# Designing a minibinder against VapC

The target is the tRNA(fMet)-specific endonuclease VapC from Bacteroidota.

Target sequence: MNLLLDTNILIYLIKDPSSQLLENVINPNKENILVSVISIGELKSIALQNNWGVRKLQTVETVLDKVSIVEVSESLINTYAEIDAFSQRRNPSYTDYPFSTPRNMGKNDLWIASTAALLGLKVVTTDADFNHLHQIFIEVQTVKPDLFRS

Starting binder: KKYIFLDHEVVKIIEKYNQKRYKKFKKLVDDALKSGKDAYEELKKIKKKMLKKVEKYFKKKLKDKEDWELFKLALSRLKNRLSFLLKRFKRKQ

Modelled complex:
Amino acid sequence: MNLLLDTNILIYLIKDPSSQLLENVINPNKENILVSVISIGELKSIALQNNWGVRKLQTVETVLDKVSIVEVSESLINTYAEIDAFSQRRNPSYTDYPFSTPRNMGKNDLWIASTAALLGLKVVTTDADFNHLHQIFIEVQTVKPDLFRS
Amino acid sequence: KKYIFLDHEVVKIIEKYNQKRYKKFKKLVDDALKSGKDAYEELKKIKKKMLKKVEKYFKKKLKDKEDWELFKLALSRLKNRLSFLLKRFKRKQ
């Protein structure tokens, strides 16, 4: 299954000079790696806020050359609405799924999840924001942050 | 940099075809749940056969490498949707 990296995973890849986590943990099966334009926008904002230098900006371009970029489009709208309504426990097509607490997902996370659902991608993430969608709308791979400190 | 544009006409054609397969499989799962039959292994075989037929159908029709790459993504979506229906069936048994 091809991968969709969230913004935090993408940032870790830029900070990882060895690529060991990419090859051994994130993508051991050498699947295609995709990134939403939403995550690229967040990455570039972080780069500006932290005044990243020329070498780190060159690393950004090197990493982005290795991924496919998915644009936001009207094709995502229905999937976005289904996931958001489901997350808030108000999707009539998904009434028999046990999910106790309504969630108001972040808007960027909704676009990322919608992209993964429409293209059959596994979301790779560091947090729990997608867990309620796992094996209902998308496949989710959660990577613990402790794996990035080495 | 490779860009993927979701409004490509070939994606719309593939998704229309795949939606028919999804609806058919969903009906089989829903009927099995209503009947109370232990149909998990049968449904799993039907899913595998359906995905092979969809792949074979489009392999004959798609000549362009770009169109084939878009099809592989759409097939991955269908596989996931059918697999999630099977997981729903098993959970409710």

All structures here are computed, and every verdict on binding is a prediction from a modeled interface, not a measurement.

## p.Leu6Phe

What happens when an aromatic ring replaces this leucine in the loop after the binder's strand?

Prediction: The mutant ranks worse, so the starting design remains the incumbent. Leu6 packs against target Val70, Leu76, Leu118 and Leu119 and has a backbone hydrogen bond to target Ser75. Phenylalanine keeps that packing and touches target Ser73 and Ser75, but the hydrogen bond disappears, as does one from binder Arg91 to the backbone of target Asp96. The ring may be too bulky to let the loop sit as before.

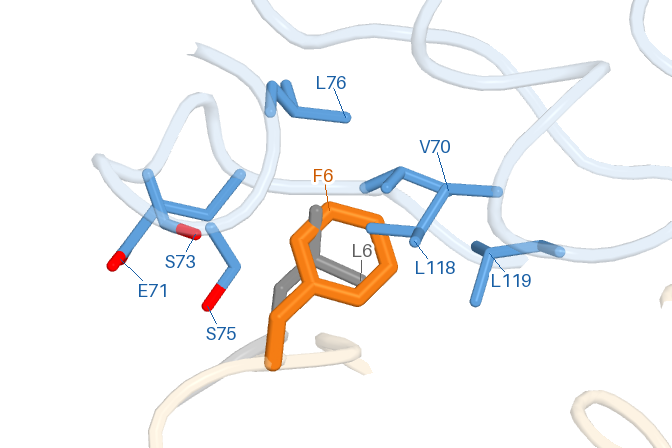
The p.Leu6Phe site with target Val70, Leu76, Leu118 and Leu119, showing the old side chain in gray, the new one in orange and target residues in blue. Dashes in these pictures mark polar contacts in a single prediction; the text goes by what most predictions agree on, which may be fewer bonds.

## p.Phe84Asp

How does aspartate fare in place of this phenylalanine in the binder's third helix?

Prediction: It is predicted to destabilize the complex greatly and is discarded. Phe84 lies across the target loop from Gln135 to Glu139, including hydrophobic Ile136, Phe137 and Ile138. Aspartate makes no lasting contact, probably because a short, charged group suits that surface poorly. Other contacts rearrange too, with binder Ser76 letting go of target Gly120.

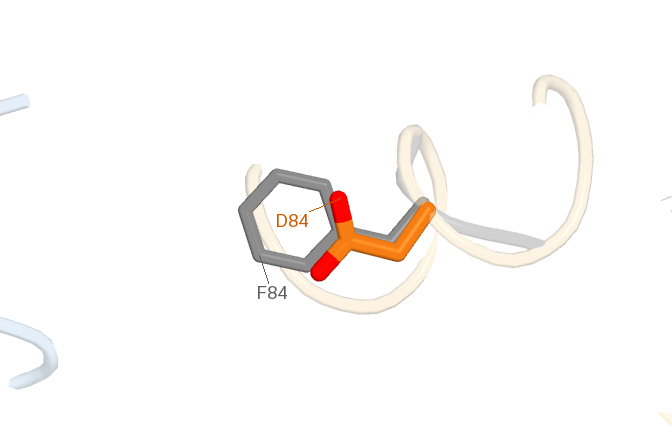
The p.Phe84Asp site, with the old binder laid onto the new pose and no target residue near enough to draw.

## p.Leu73Ile

Does it matter if this third-helix leucine becomes its isomer?

Prediction: The mutant is far less likely to bind, by the model, and the incumbent stays. Both side chains pack against target Leu119, and only the distant hydrogen bond from binder Arg91 is lost, so the contacts do not explain so large a drop. Isoleucine branches next to the backbone, which may fit this helical site less well.

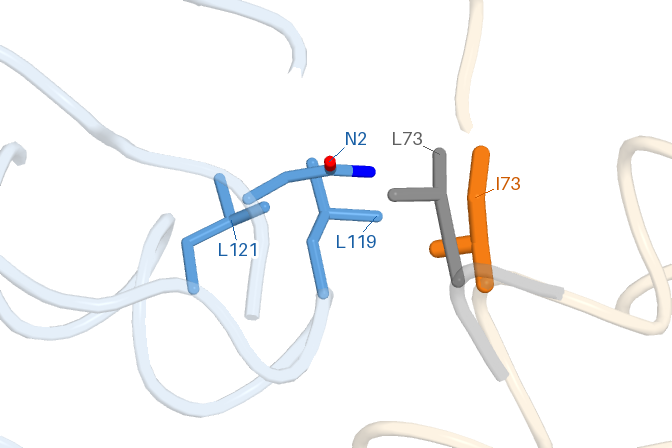
The p.Leu73Ile site with target Asn2, Leu119 and Leu121.

## p.Arg91Tyr

What follows from putting tyrosine near the end of the third helix?

Prediction: The ranking is about the same, and the substitution is not kept. Arg91 hydrogen-bonds to the backbone of target Asp96, whereas tyrosine finds no steady partner. Elsewhere, binder Lys87 gains a hydrogen bond to target Gln135, and binder Asp7 comes near the like charge of target Glu74. The Arg91 bond appears dispensable, making it an unlikely cause of the earlier losses.

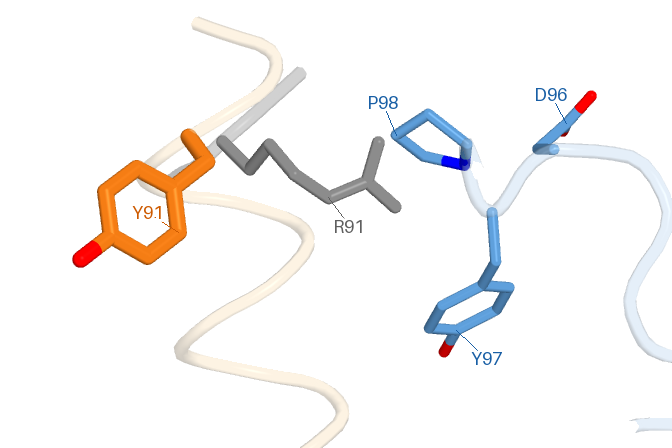
The p.Arg91Tyr site with target Asp96, Tyr97 and Pro98.

## p.Arg88Leu

What is the effect of trading this third-helix arginine for leucine?

Prediction: The result is a large predicted loss, leaving the incumbent in place. Arg88 rests against target Tyr97, beside the acidic Asp96. The model cannot place the mutant on the target with confidence, so its contacts are unknown. Leucine lacks arginine's reach and positive charge, and either could matter here.

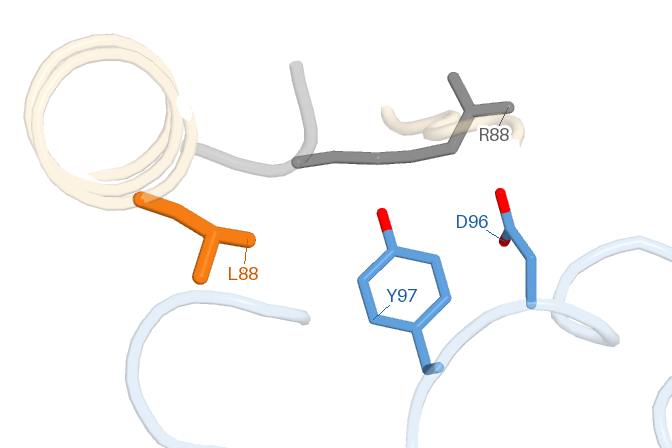
The p.Arg88Leu mutant laid onto the earlier design's pose, with target Asp96 and Tyr97.

## p.Phe84Val

How does a small hydrophobic residue perform at binder position 84?

Prediction: Valine is far inferior by the score and is dropped. No reliable binding arrangement emerges. Valine is probably too short to cover target Gln135 to Glu139 as the ring does, and it is also a weak helix former.

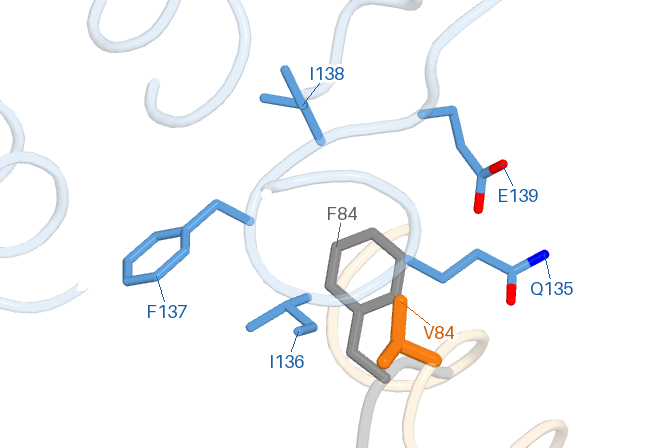
The p.Phe84Val site with target Gln135 to Glu139.

## p.Arg88Phe

What does an aromatic side chain do at binder position 88?

Prediction: This mutant ranks far worse, and Arg88 stays. Phenylalanine does not take over the packing against target Tyr97 and only grazes Asp96, while binder Arg91 loses its hydrogen bond. Since aliphatic and aromatic replacements both fare badly, the site seems to prefer a long, positively charged side chain.

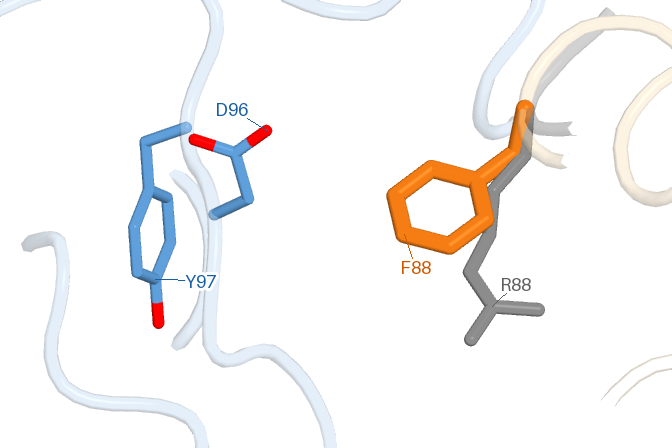
The p.Arg88Phe site with target Asp96 and Tyr97.

## p.His8Pro

What happens with proline at the start of the binder's first helix?

Prediction: The substitution is predicted to stabilize the complex, and this mutant becomes the incumbent. His8 has no steady contact, but proline packs against target Glu74. Binder Leu6 adds a backbone hydrogen bond to target Ser73, and binder Val11 and Glu15 settle against target Ser75 and Leu118, respectively. In exchange, binder Phe5 leaves target Glu71, and binder Asp7 and Arg91 lose their hydrogen bonds. Proline often suits a helix's first turn, and its rigidity may hold this segment against the target.

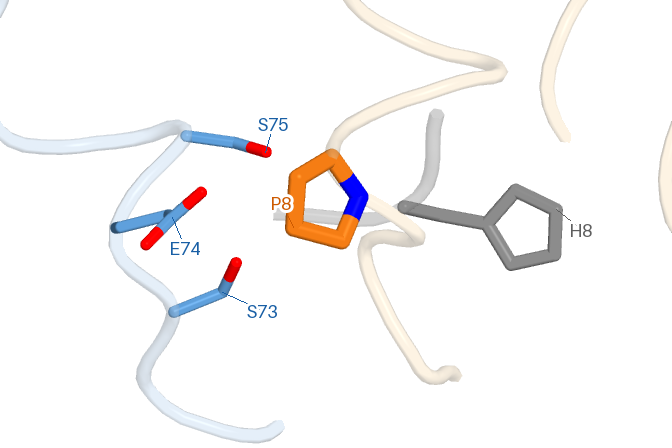
The p.His8Pro site with target Ser73, Glu74 and Ser75, the old binder laid onto the new pose.

## p.Leu73Phe

With Pro8 in place, how does phenylalanine fare at binder position 73?

Prediction: It brings a predicted gain, so the incumbent now carries p.His8Pro + p.Leu73Phe. Leucine touches only target Leu119, whereas the ring also reaches Leu34 and Leu121. It probably fills this hydrophobic patch more completely. Unlike isoleucine, it adds reach without branching beside the backbone.

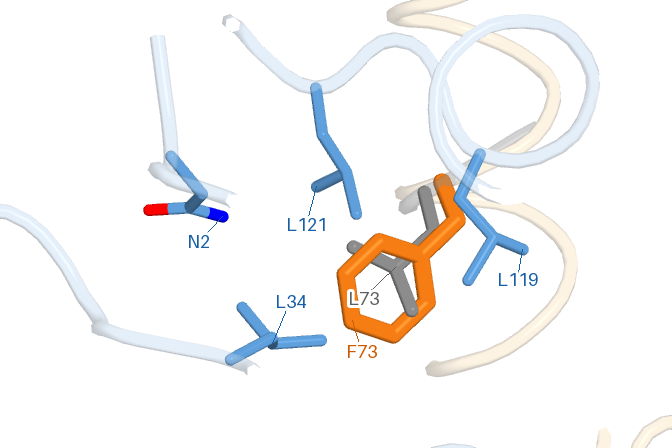
The p.Leu73Phe site with target Asn2, Leu34, Leu119 and Leu121.

## p.Phe84Met

What comes of a long, flexible hydrophobic side chain at binder position 84?

Prediction: The mutant is much less likely to bind, by the model, and is set aside. Methionine keeps target Gln135 and Ile136 but misses Phe137, Ile138 and Glu139. Binder Asn80, Lys87 and Arg88 also lose their packing against target Met1, Gln135 and Tyr97, respectively. The broad ring seems to seat this whole stretch of helix in a way that hydrophobicity alone cannot.

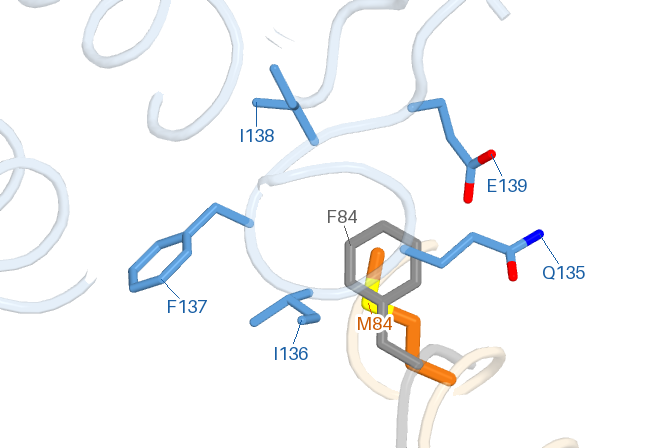
The p.Phe84Met site with target Gln135 to Glu139.

## p.Val11Ser

How does serine compare with valine at this first-helix position?

Prediction: Serine is inferior by the score, so Val11 is retained. Valine packs against target Ser75, which the smaller replacement merely brushes. Although the partner is polar, no hydrogen bond forms to compensate, suggesting that nonpolar bulk is what counts here.

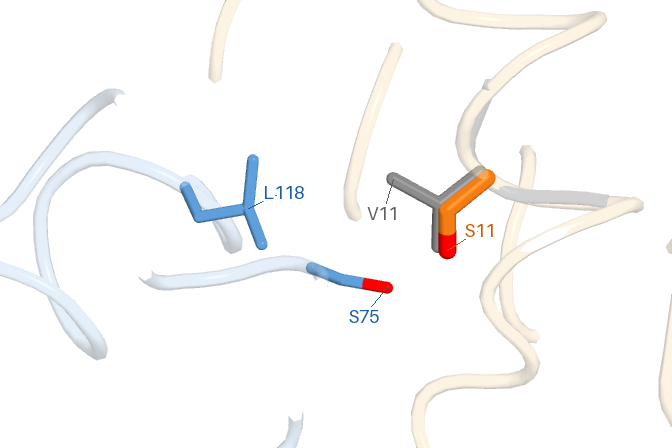
The p.Val11Ser site with target Ser75 and Leu118.

## p.Lys1Gly

What happens when the binder's first residue loses its side chain?

Prediction: The ranking is essentially unchanged, and the incumbent stands. Lysine forms a salt bridge with target Glu61 and packs against Leu64 and Ile69. Glycine gives these up but makes a backbone-to-backbone hydrogen bond with Leu64. That bond may compensate, or contacts at a chain end may simply contribute little.

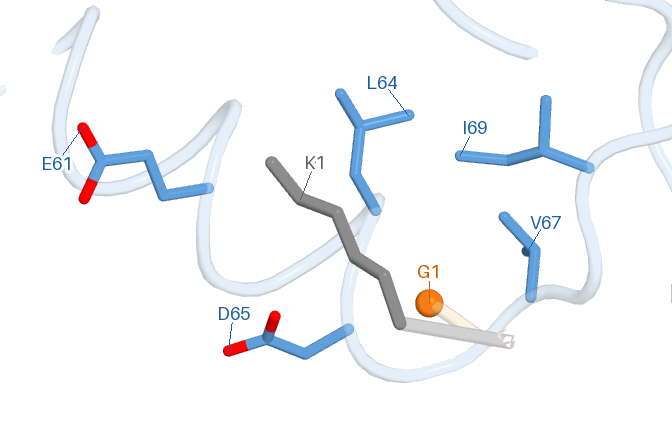
The p.Lys1Gly site with target Glu61, Leu64 and Ile69.

## p.Lys87Ile

What is the effect of isoleucine in place of this third-helix lysine?

Prediction: The change is about neutral by the score and is not carried forward. Both residues pack against target Gln135, so the charge appears unnecessary. Binder Arg88 loses its contact with target Tyr97 at no evident cost, hinting that its value lies more in its charge than in that packing.

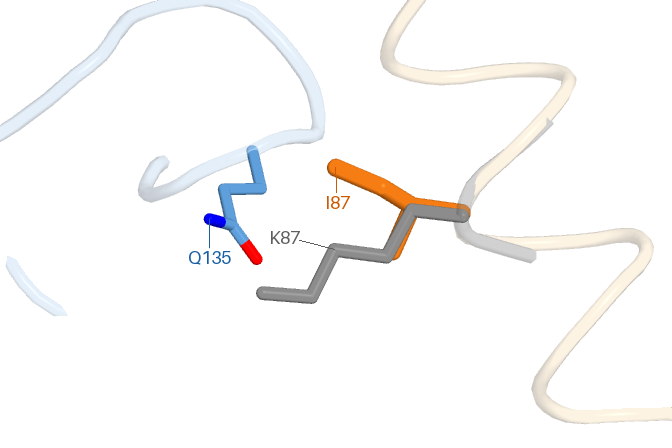
The p.Lys87Ile site with target Gln135.

## p.Arg77Gly

How does glycine fare within the third helix?

Prediction: The mutant ranks about level with the incumbent, which is kept. Arg77 hydrogen-bonds to the backbone of target Ala117 and packs against Ala117 and Leu118. Glycine only skims this region, and binder Ser76 and Asn80 lose hold of target Gly120 and Met1. However, binder Tyr22 hydrogen-bonds to target Tyr94, while binder Lys26 packs against Tyr94 and bonds to the backbone of target Ser93. These new contacts may offset the losses.

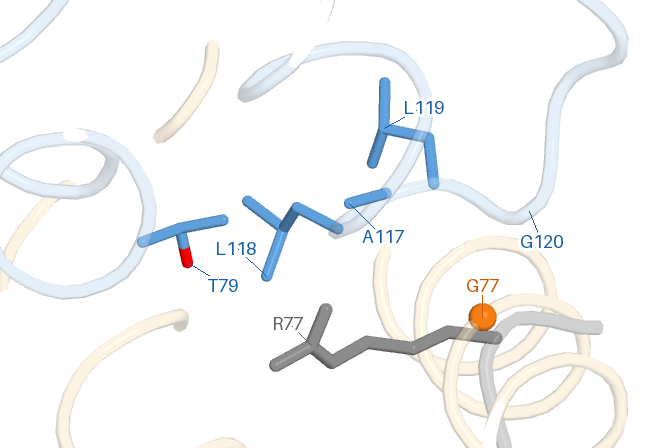
The p.Arg77Gly site with target Ala117, Leu118, Leu119 and Gly120.

## p.Phe84Ser

What does a small, uncharged polar residue do at binder position 84?

Prediction: Serine is predicted to destabilize the complex severely, and Phe84 stays. It hydrogen-bonds to the backbone of target Gln135, but the ring's packing along that loop is gone, and binder Asn80 and Arg88 part from target Met1 and Tyr97. As with aspartate, valine and methionine, the likely problem is the missing broad, nonpolar face.

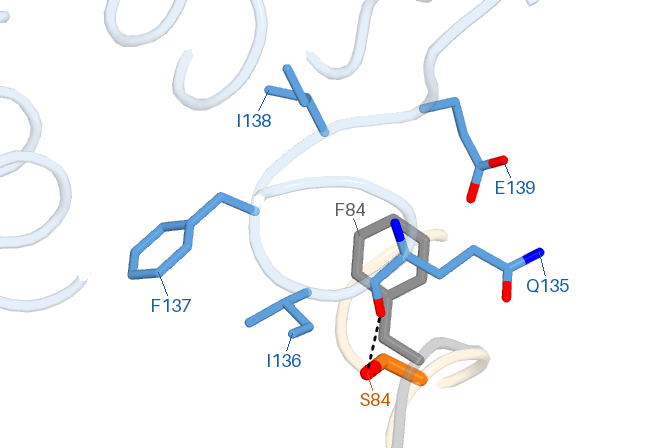
The p.Phe84Ser site with target Gln135 to Glu139.

## p.Lys45Ala

What follows from shortening this lysine in the binder's second helix?

Prediction: There is no appreciable predicted gain or loss, and the incumbent remains. Neither residue makes steady contact with the target, consistent with a position outside the interface.

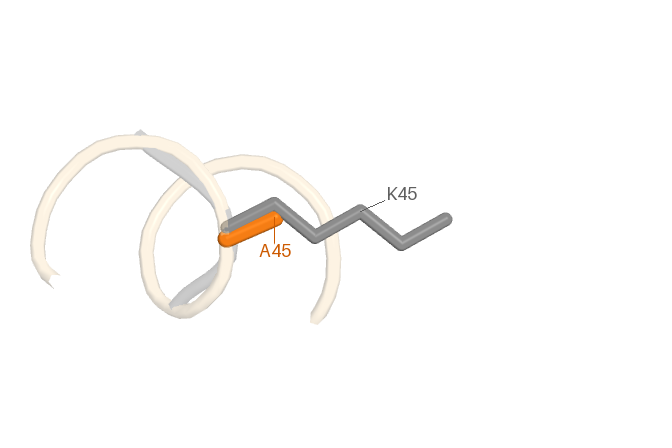
The p.Lys45Ala site, with no target residue near enough to draw.

## p.His8Pro + p.Leu73Phe

The best design carries these two substitutions. It ranks far better than the start, and its predicted interface is confident.

Final binder: KKYIFLDPEVVKIIEKYNQKRYKKFKKLVDDALKSGKDAYEELKKIKKKMLKKVEKYFKKKLKDKEDWELFKFALSRLKNRLSFLLKRFKRKQ

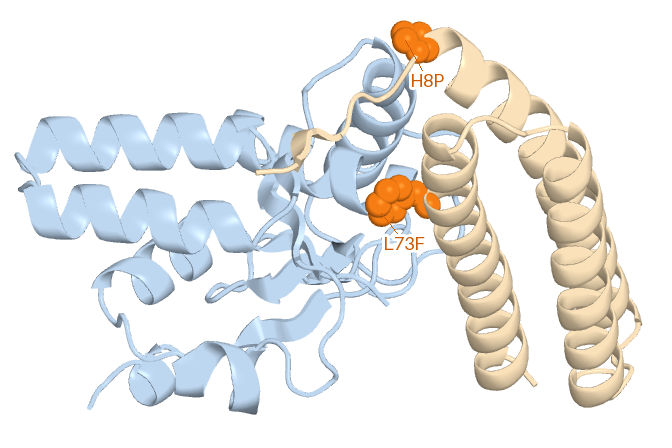
The final complex, with the target in pale blue, the binder in pale orange and the side chains that differ from the start as orange spheres.

## What the predictions favor against VapC

At the binder's N-terminal end, the modeled interface pairs the backbone of Lys2 and Ile4 with the target strand around Ile69, though no substitution tests this pairing. The predictions favor leucine over a ring at binder position 6, a rigid proline at 8 against target Glu74, and valine's nonpolar bulk at 11 against target Ser75.

Along the third helix, they favor phenylalanine at 73 to span target Leu34, Leu119 and Leu121, phenylalanine at 84 to cover target Gln135 to Glu139, and a long, positive arginine at 88. In the final model, Arg88 packs against target Tyr97 and joins binder Lys92 in forming salt bridges with target Asp96.

Binder positions 1, 45, 77, 87 and 91 each tolerate the one substitution tried. The changes to avoid, by these predictions, are extra bulk at 6, serine at 11, isoleucine at 73, loss of the ring at 84 and hydrophobic replacements at 88.